# Antibody Fv mutations against ribosomal protein uS15

The target is small ribosomal subunit protein uS15 from Histophilus somni.

Target sequence: MSLSTEKKAAIVAEFGRDAKDTGSSEVQIALLTAQINHLQAHFSTHKKDHHGRRGLLRMVSRRRKLLDYLKRTDLAKYSEIIARLGLRR

Starting Fv, numbered sequentially along each chain: VH: EVQLVQSGAEVKKPGSSVKVSCKASGYSSSSKVISWVRQAPGQGLEWMGEILPFFDKIYYAQKFQGRVTITADESTSTAYMELSSLRSEDTAVYYCARARNLHTPLAYWGQGTLVTVSS VL: NFMLTQPHSVSESPGKTVTISCTRSSGNIRDGYVQWYQQRPGSAPTTVIYRNNERPSGVPDRFSGSIDSSSNSASLTISGLKTEDEADYYCQSFDSRHRALVFGGGTKLTVL

Folding the sequences together gives this model.
């Protein structure tokens, strides 16, 4: 249930400062968002996968923590990534 | 590294529609986000909307909501902007622009497409 | 949406310094990063400043950007003016509330 290497590279290029910016909060938030969206589509058709559902919930919680951190440290970037990814405040 | 080539100039009558294409060339690790910006003669830049293909998001400026449709065909690396119900005040140069990444929006610009709406 | 207000025109002599202002009408200038674009006649715009004060590769260091929360504005400063700097300059920011890019009205720089 992980993103392909090509998809991860595309996300790093989209949200990072350069192709090697893999550790920034905005890149990690974007990677988690892509993974969450993928898994949500999976669970709409595979409702009995309870192990995978727990993993999804952990990813959502981690993204919230990163978003809260970004809001405290870089409000402009937080506002842009929320809006670009269609996330709730 | 990325080049954006737009379709040619068009002359349209009021009430009709126009569809401008924007083809990206060159392999790049840059963003796939495409924005559309227009500029009426002697006027400033005006953002129309953008498409984020990776996340299936499309956003429109409120002024154009209901008249503009932005699409992308990833297999041909081409984005499209269609503006309907044309009026004379829609006469402008229409640009596509592509972000390098989240930090550098509108980094690469097409050559512009003049759309003239005359009665 | 908020508006970004720029002076309509500015002029200055070669070798001198000019500053172009960009004032945000509502909300805080710090709520979105400010970009600056240069547009020469007949050409598409090009980026000269992004993220308030950063220069793309190839843009001379005589171009600089800043923001000021107290005046709710951004500034583009061009030192050592050259005749090739004669162009229109646009600021741009992101309106996260309406999910839109907002451009300033533009400033014509004349180098006399």

None of these binders has been made or tested; all structures and binding effects are predictions.

## The heavy CDR-H1 loop

The first candidate is heavy K32R. The original lysine hydrogen-bonds through its backbone to target Glu14. Should the binder carry this mutation, its predicted affinity falls, so the start remains the working design. Arg32 only grazes Glu14 and contacts shift in other loops, suggesting that the bulkier side chain changes how the binder sits.

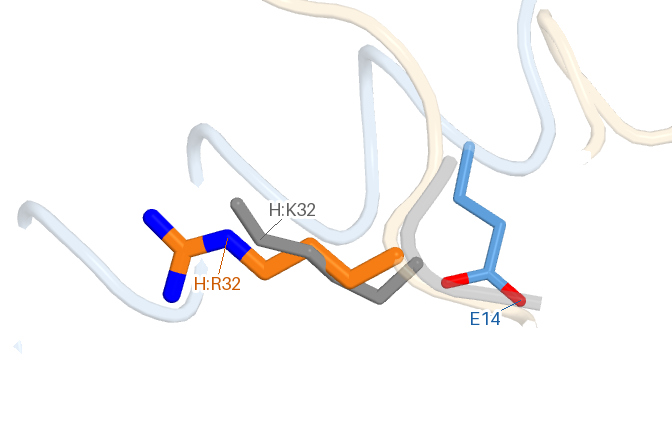
Heavy K32R, with the old side chain gray, the new one orange and target Glu14 blue. In every panel, a dashed line is a polar contact in that particular model; the text counts only contacts that most of the models share.

Heavy V33S replaces a valine that brushes target Glu14 and Arg84. Predicted affinity is similar to the working design's, and valine stays. Serine makes equally faint contact, so its hydroxyl apparently adds little.

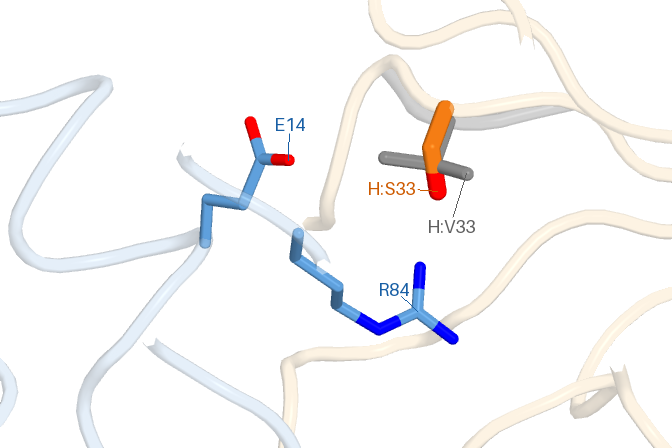
Heavy V33S with target Glu14 and Arg84.

## Heavy and light loops along the target helices

The next candidate combines heavy E50N, heavy H103L and light R30Y. Heavy Glu50 skims target Arg84, and light Arg30 skims target Ala76. Heavy His103 rests against target Arg17 and Lys77 and hydrogen-bonds to Glu26 and the Phe15 backbone. Affinity is estimated to be far lower than the working design's, and all three are dropped. No reliable binding arrangement emerges, so contacts cannot explain the loss.

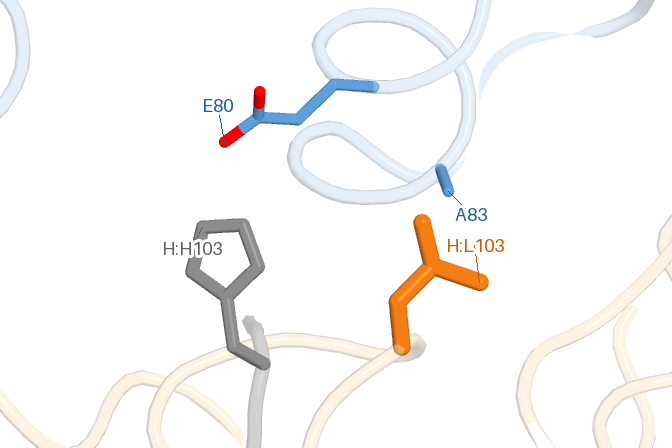
Heavy H103L with target Glu80 and Ala83, the old binder overlaid on the new pose.

Heavy V33P, heavy F54V and light R99V come together. Heavy Val33 has only its faint contacts, and heavy Phe54 hardly reaches target Ile11. Light Arg99 touches target Ala83 and hydrogen-bonds to its backbone, but lies near the like-charged Arg84. If these mutations go ahead, the working design is predicted to be outperformed, so all three are kept.

Heavy Pro33 now meets target Glu14, heavy Val54 fits against target Lys7 and Ile11, and light Val99 lies against target Ala83 and Arg84. Closer packing and relief of charge repulsion may both help, though no single mutation can take the credit.

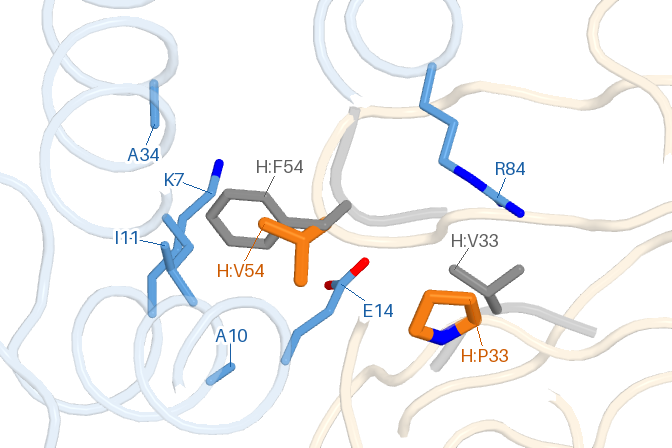
Heavy F54V and V33P with target Lys7, Ile11, Glu14 and Arg84.

## Heavy CDR-H3 and neighboring CDR-H2

Heavy L102R changes a leucine that lies against target Phe15 and Arg84, its backbone hydrogen-bonded to Glu14 and Lys77. Binding-wise, the variant is predicted to be improved, and it becomes the working design. Arginine keeps those contacts and adds packing and a salt bridge with target Glu14. A large polar side chain may suit this partly charged site, despite target Arg84 nearby.

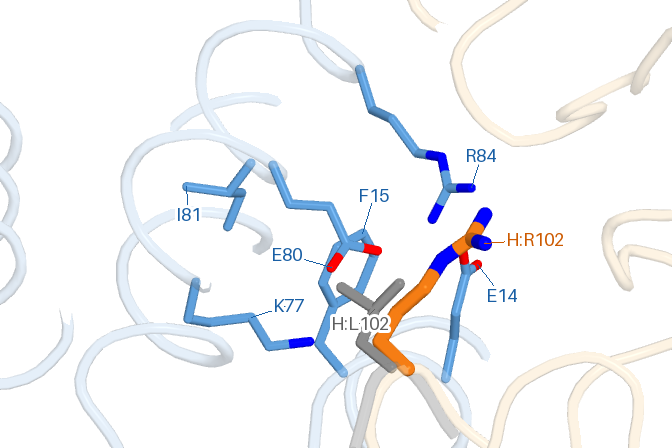
Heavy L102R with target Glu14, Phe15, Lys77 and Arg84.

Heavy N101S, heavy R102L and light R97S follow. Heavy Asn101 touches target Glu14 and Arg17 and hydrogen-bonds to the Gly16 and Arg17 backbone. Heavy Arg102 has its salt bridge, while light Arg97 has no lasting partner. Predicted binding is on par with that of the working design, which stays. Heavy Ser101 retains the Gly16 bond, and heavy Leu102 packs without the bridge. The contacts do not explain why returning to leucine costs nothing evident here; the other mutations may compensate.

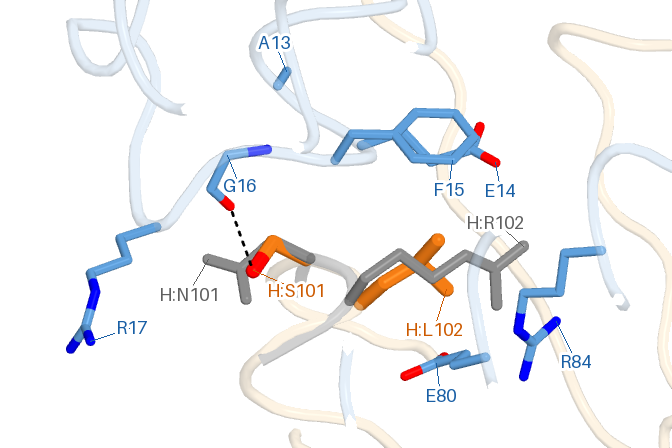
Heavy R102L and N101S with target Glu14, Phe15, Gly16 and Arg17.

Another candidate joins heavy K57A, heavy N101R and light R97T. Heavy Lys57 grazes target Arg84 and Leu85, heavy Asn101 holds the target's Gly16–Arg17 loop, and light Arg97 is unengaged. Should the binder carry these, its computed affinity falls, so none is kept. Heavy Arg101 loses both hydrogen bonds, while the other two replacements find no steady partner. Position 101 may need a short polar side chain, although its effect is not isolated.

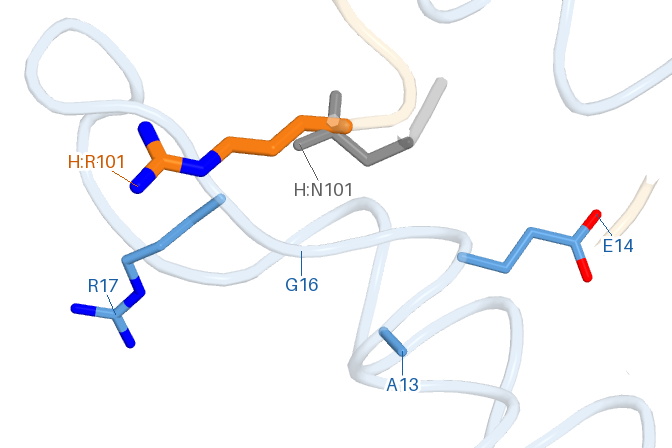
Heavy N101R with target Glu14, Gly16 and Arg17.

Heavy R102H replaces the arginine that bridges to target Glu14 and leans on Phe15 and Arg84. Against the working design, predicted affinity is similar, and arginine stays. Histidine preserves the backbone hydrogen bonds and contacts target Phe15, Lys77 and Glu80, suggesting that the salt bridge is dispensable.

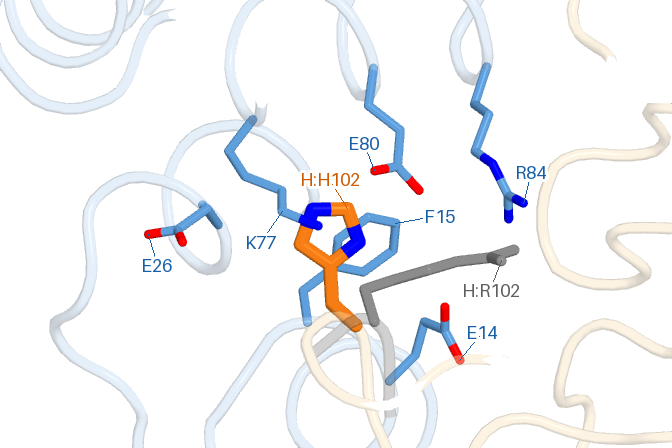
Heavy R102H with target Glu14, Phe15, Lys77 and Glu80.

Heavy F55M alters a ring nestled among target Ile11, Phe15, Ala30, Thr33, Ala34 and Leu85. Affinity is estimated to be lower than the working design's, so phenylalanine remains. Methionine reaches only Phe15 and Leu85. It is also hydrophobic, but its slim, flexible chain probably covers this broad patch less well.

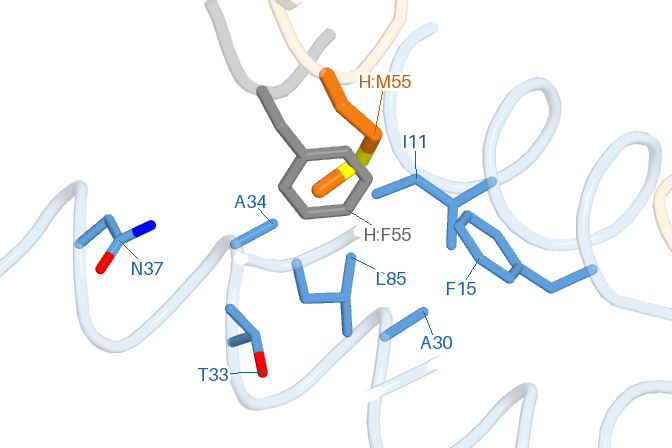
Heavy F55M with target Ile11, Phe15, Ala30, Thr33, Ala34 and Leu85.

Heavy H103D replaces the histidine that touches target Arg17 and hydrogen-bonds to Glu26 and the Phe15 backbone. If it goes ahead, the working design is predicted to be slightly outperformed, and the mutation is carried forward.

Aspartate only brushes target Arg17 and Lys77, but its negative charge may complement them without close contact. Heavy Arg102 also rearranges, giving up its salt bridge to target Glu14 and gaining a backbone hydrogen bond with Gly16. Part of the effect may therefore come through this neighbor.

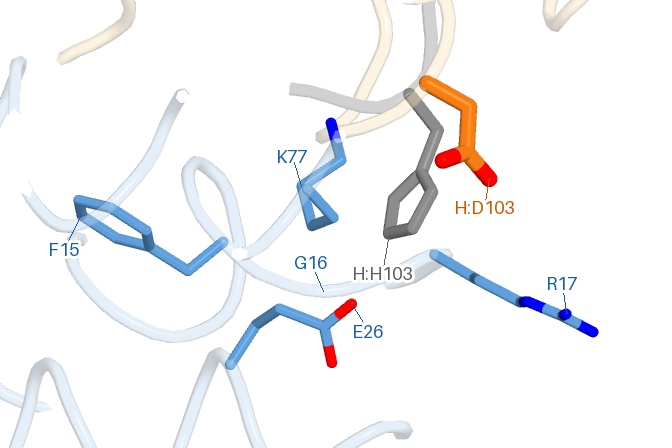
Heavy H103D with target Phe15, Arg17, Glu26 and Lys77.

## The rim of the interface

Heavy S30M changes a serine in glancing contact with target Ala13. Binding-wise, the variant is predicted to be essentially unchanged, and serine stays. Methionine finds no lasting partner, so its extra surface apparently goes unused.

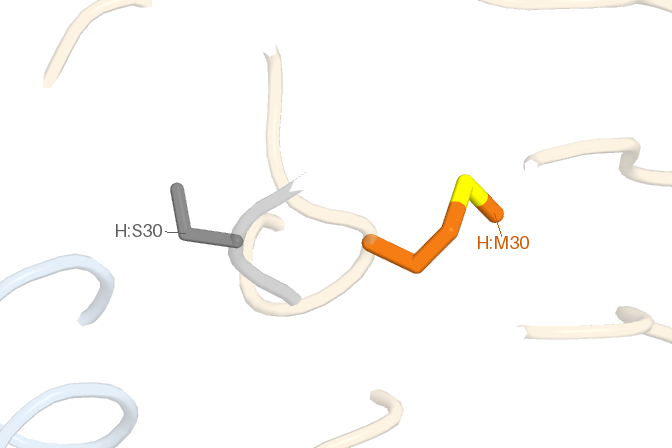
Heavy S30M, the old binder overlaid on the new pose, with no target residue close enough to draw.

Light R30G removes a side chain that scarcely meets target Ala76. Modelled binding is on par with that of the working design, which is retained. Glycine has the same marginal contact, suggesting that the arginine contributes little.

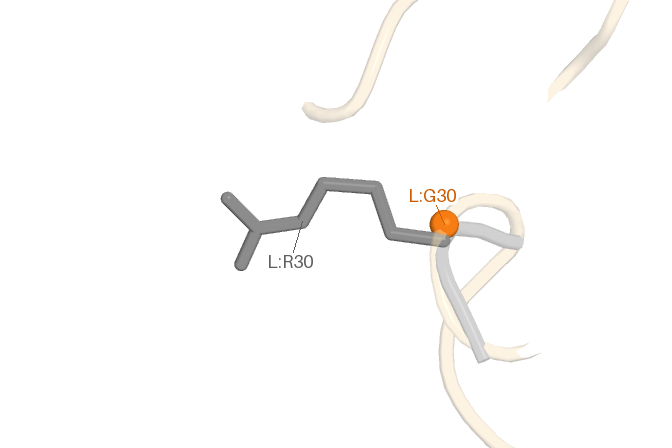
Light R30G, with no target residue close enough to draw.

## Heavy CDR-H3 and the surrounding loops

Heavy D103V replaces the aspartate near target Arg17 and Lys77. Should the binder carry it, predicted affinity falls sharply, so aspartate stays. Valine just grazes Arg17, and heavy Arg102 loses its hold on target Gly16. A branched, nonpolar residue probably suits these charged surroundings poorly and may reshape the loop.

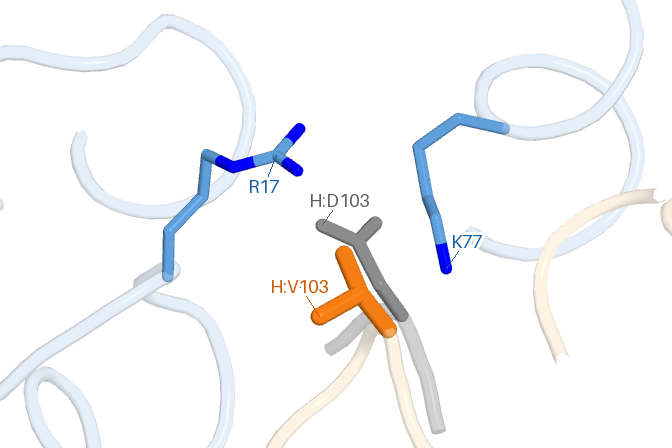
Heavy D103V with target Arg17 and Lys77.

Heavy D103Q exchanges the same lightly touching aspartate for a neutral amide. Predicted affinity is lower than the working design's, and the candidate is set aside. Glutamine hydrogen-bonds to target Glu26, as histidine does, but heavy Arg102 again loses its backbone bond to target Gly16. Across these variants, negative charge and the neighbor's placement seem to matter more than a direct hydrogen bond.

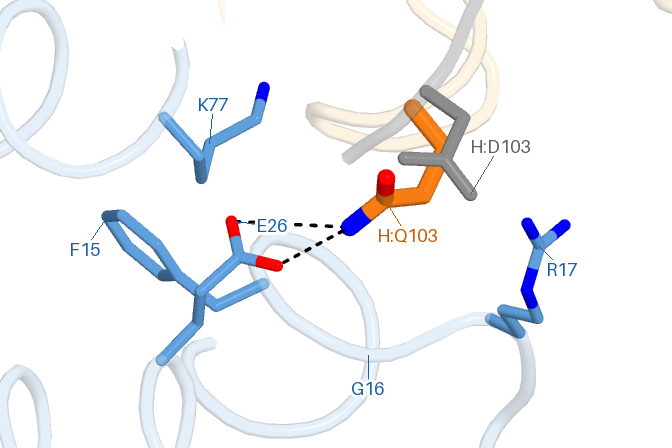
Heavy D103Q with target Gly16, Arg17, Glu26 and Lys77.

Next come heavy R102L, light D31L and light R97S. Heavy Arg102 now lies along target Phe15 to Arg17, forms salt bridges with Asp21 and Glu26, and hydrogen-bonds to Ser24. Light Asp31 skims target Leu75, Ala76 and Ser79, while light Arg97 remains unengaged. Affinity is estimated to be lower, and the working design stands.

Heavy Leu102 returns to target Glu14, Phe15 and Arg84, light Leu31 meets target Leu75, and light Ser97 grazes target Arg88. Losing the polar network at heavy 102 is a plausible cause, though the three effects cannot be separated.

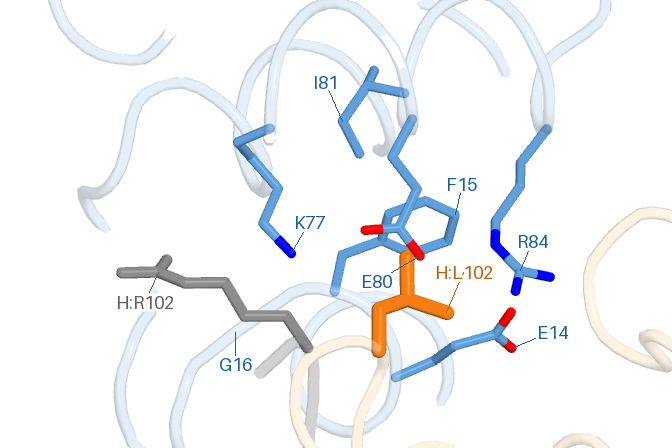
Heavy R102L with target Glu14, Phe15, Gly16 and Arg84.

Heavy E50W, heavy R102H and light F94V form another candidate. Heavy Glu50 now has a salt bridge to target Arg84, heavy Arg102 holds its polar network, and light Phe94 covers target Glu80, Ala83 and Arg84. If these go ahead, the working design is expected to be the better binder by far, so they are dropped.

Heavy Trp50 touches target Arg84 without pairing charges, heavy His102 contacts target Phe15, Glu26, Ile81 and Arg84 without salt bridges, and light Val94 reaches only target Glu80. Lost charge pairing and reduced aromatic coverage may add up.

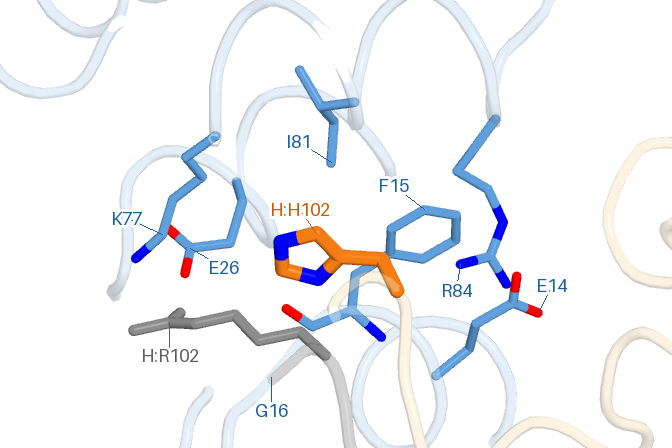
Heavy R102H with target Phe15, Glu26, Ile81 and Arg84.

Heavy R100I replaces an arginine that hardly reaches target Ala13. Binding-wise, the variant is predicted to be impaired, and arginine stays. Isoleucine makes the same faint contact, so the contacts leave this result unexplained.

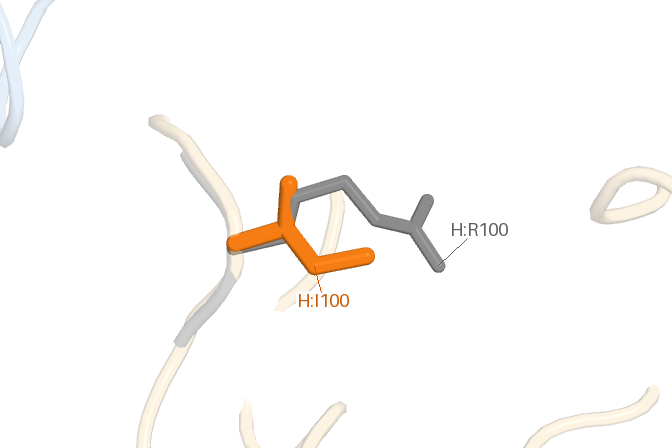
Heavy R100I, with no target residue close enough to draw.

## The whole interface

The best design overall carries heavy V33P, F54V, L102R and H103D with light R99V. It is predicted to bind far better than the start, through a confidently modelled interface.

Final sequence: VH: EVQLVQSGAEVKKPGSSVKVSCKASGYSSSSKPISWVRQAPGQGLEWMGEILPVFDKIYYAQKFQGRVTITADESTSTAYMELSSLRSEDTAVYYCARARNRDTPLAYWGQGTLVTVSS VL: NFMLTQPHSVSESPGKTVTISCTRSSGNIRDGYVQWYQQRPGSAPTTVIYRNNERPSGVPDRFSGSIDSSSNSASLTISGLKTEDEADYYCQSFDSRHVALVFGGGTKLTVL

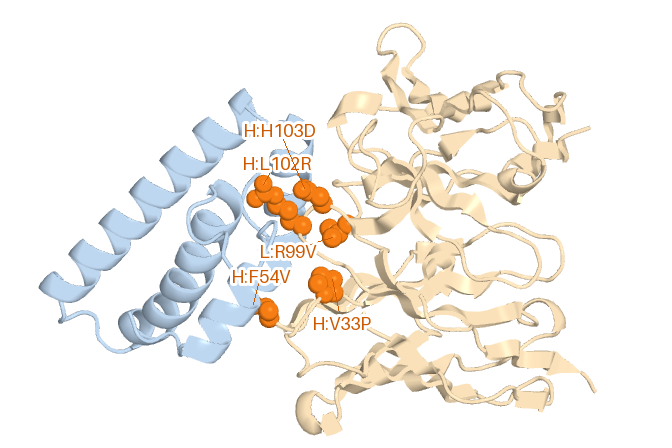
The final complex, with the target pale blue, the binder pale orange and side chains that differ from the start as orange spheres.

Against the target's helices, the predictions favor an aromatic ring at heavy 55 for the patch around target Phe15 and Leu85. They also favor, as a group, compact nonpolar residues at heavy 33, heavy 54 and light 99. Acidic heavy Glu50 and aromatic light Phe94 both meet target Arg84, though neither is varied alone. Light Tyr33 and Arg51, never varied, engage target Asp74.

Along the target's loop, the predictions favor a short hydrogen-bonding residue at heavy 101, arginine at heavy 102 reaching target Asp21 and Glu26, and aspartate at heavy 103 near target Arg17 and Lys77. Heavy 30 and light 30 appear tolerant. The predictions argue against arginine at heavy 32, methionine at heavy 55, isoleucine at heavy 100, and uncharged residues at heavy 103, especially hydrophobic ones.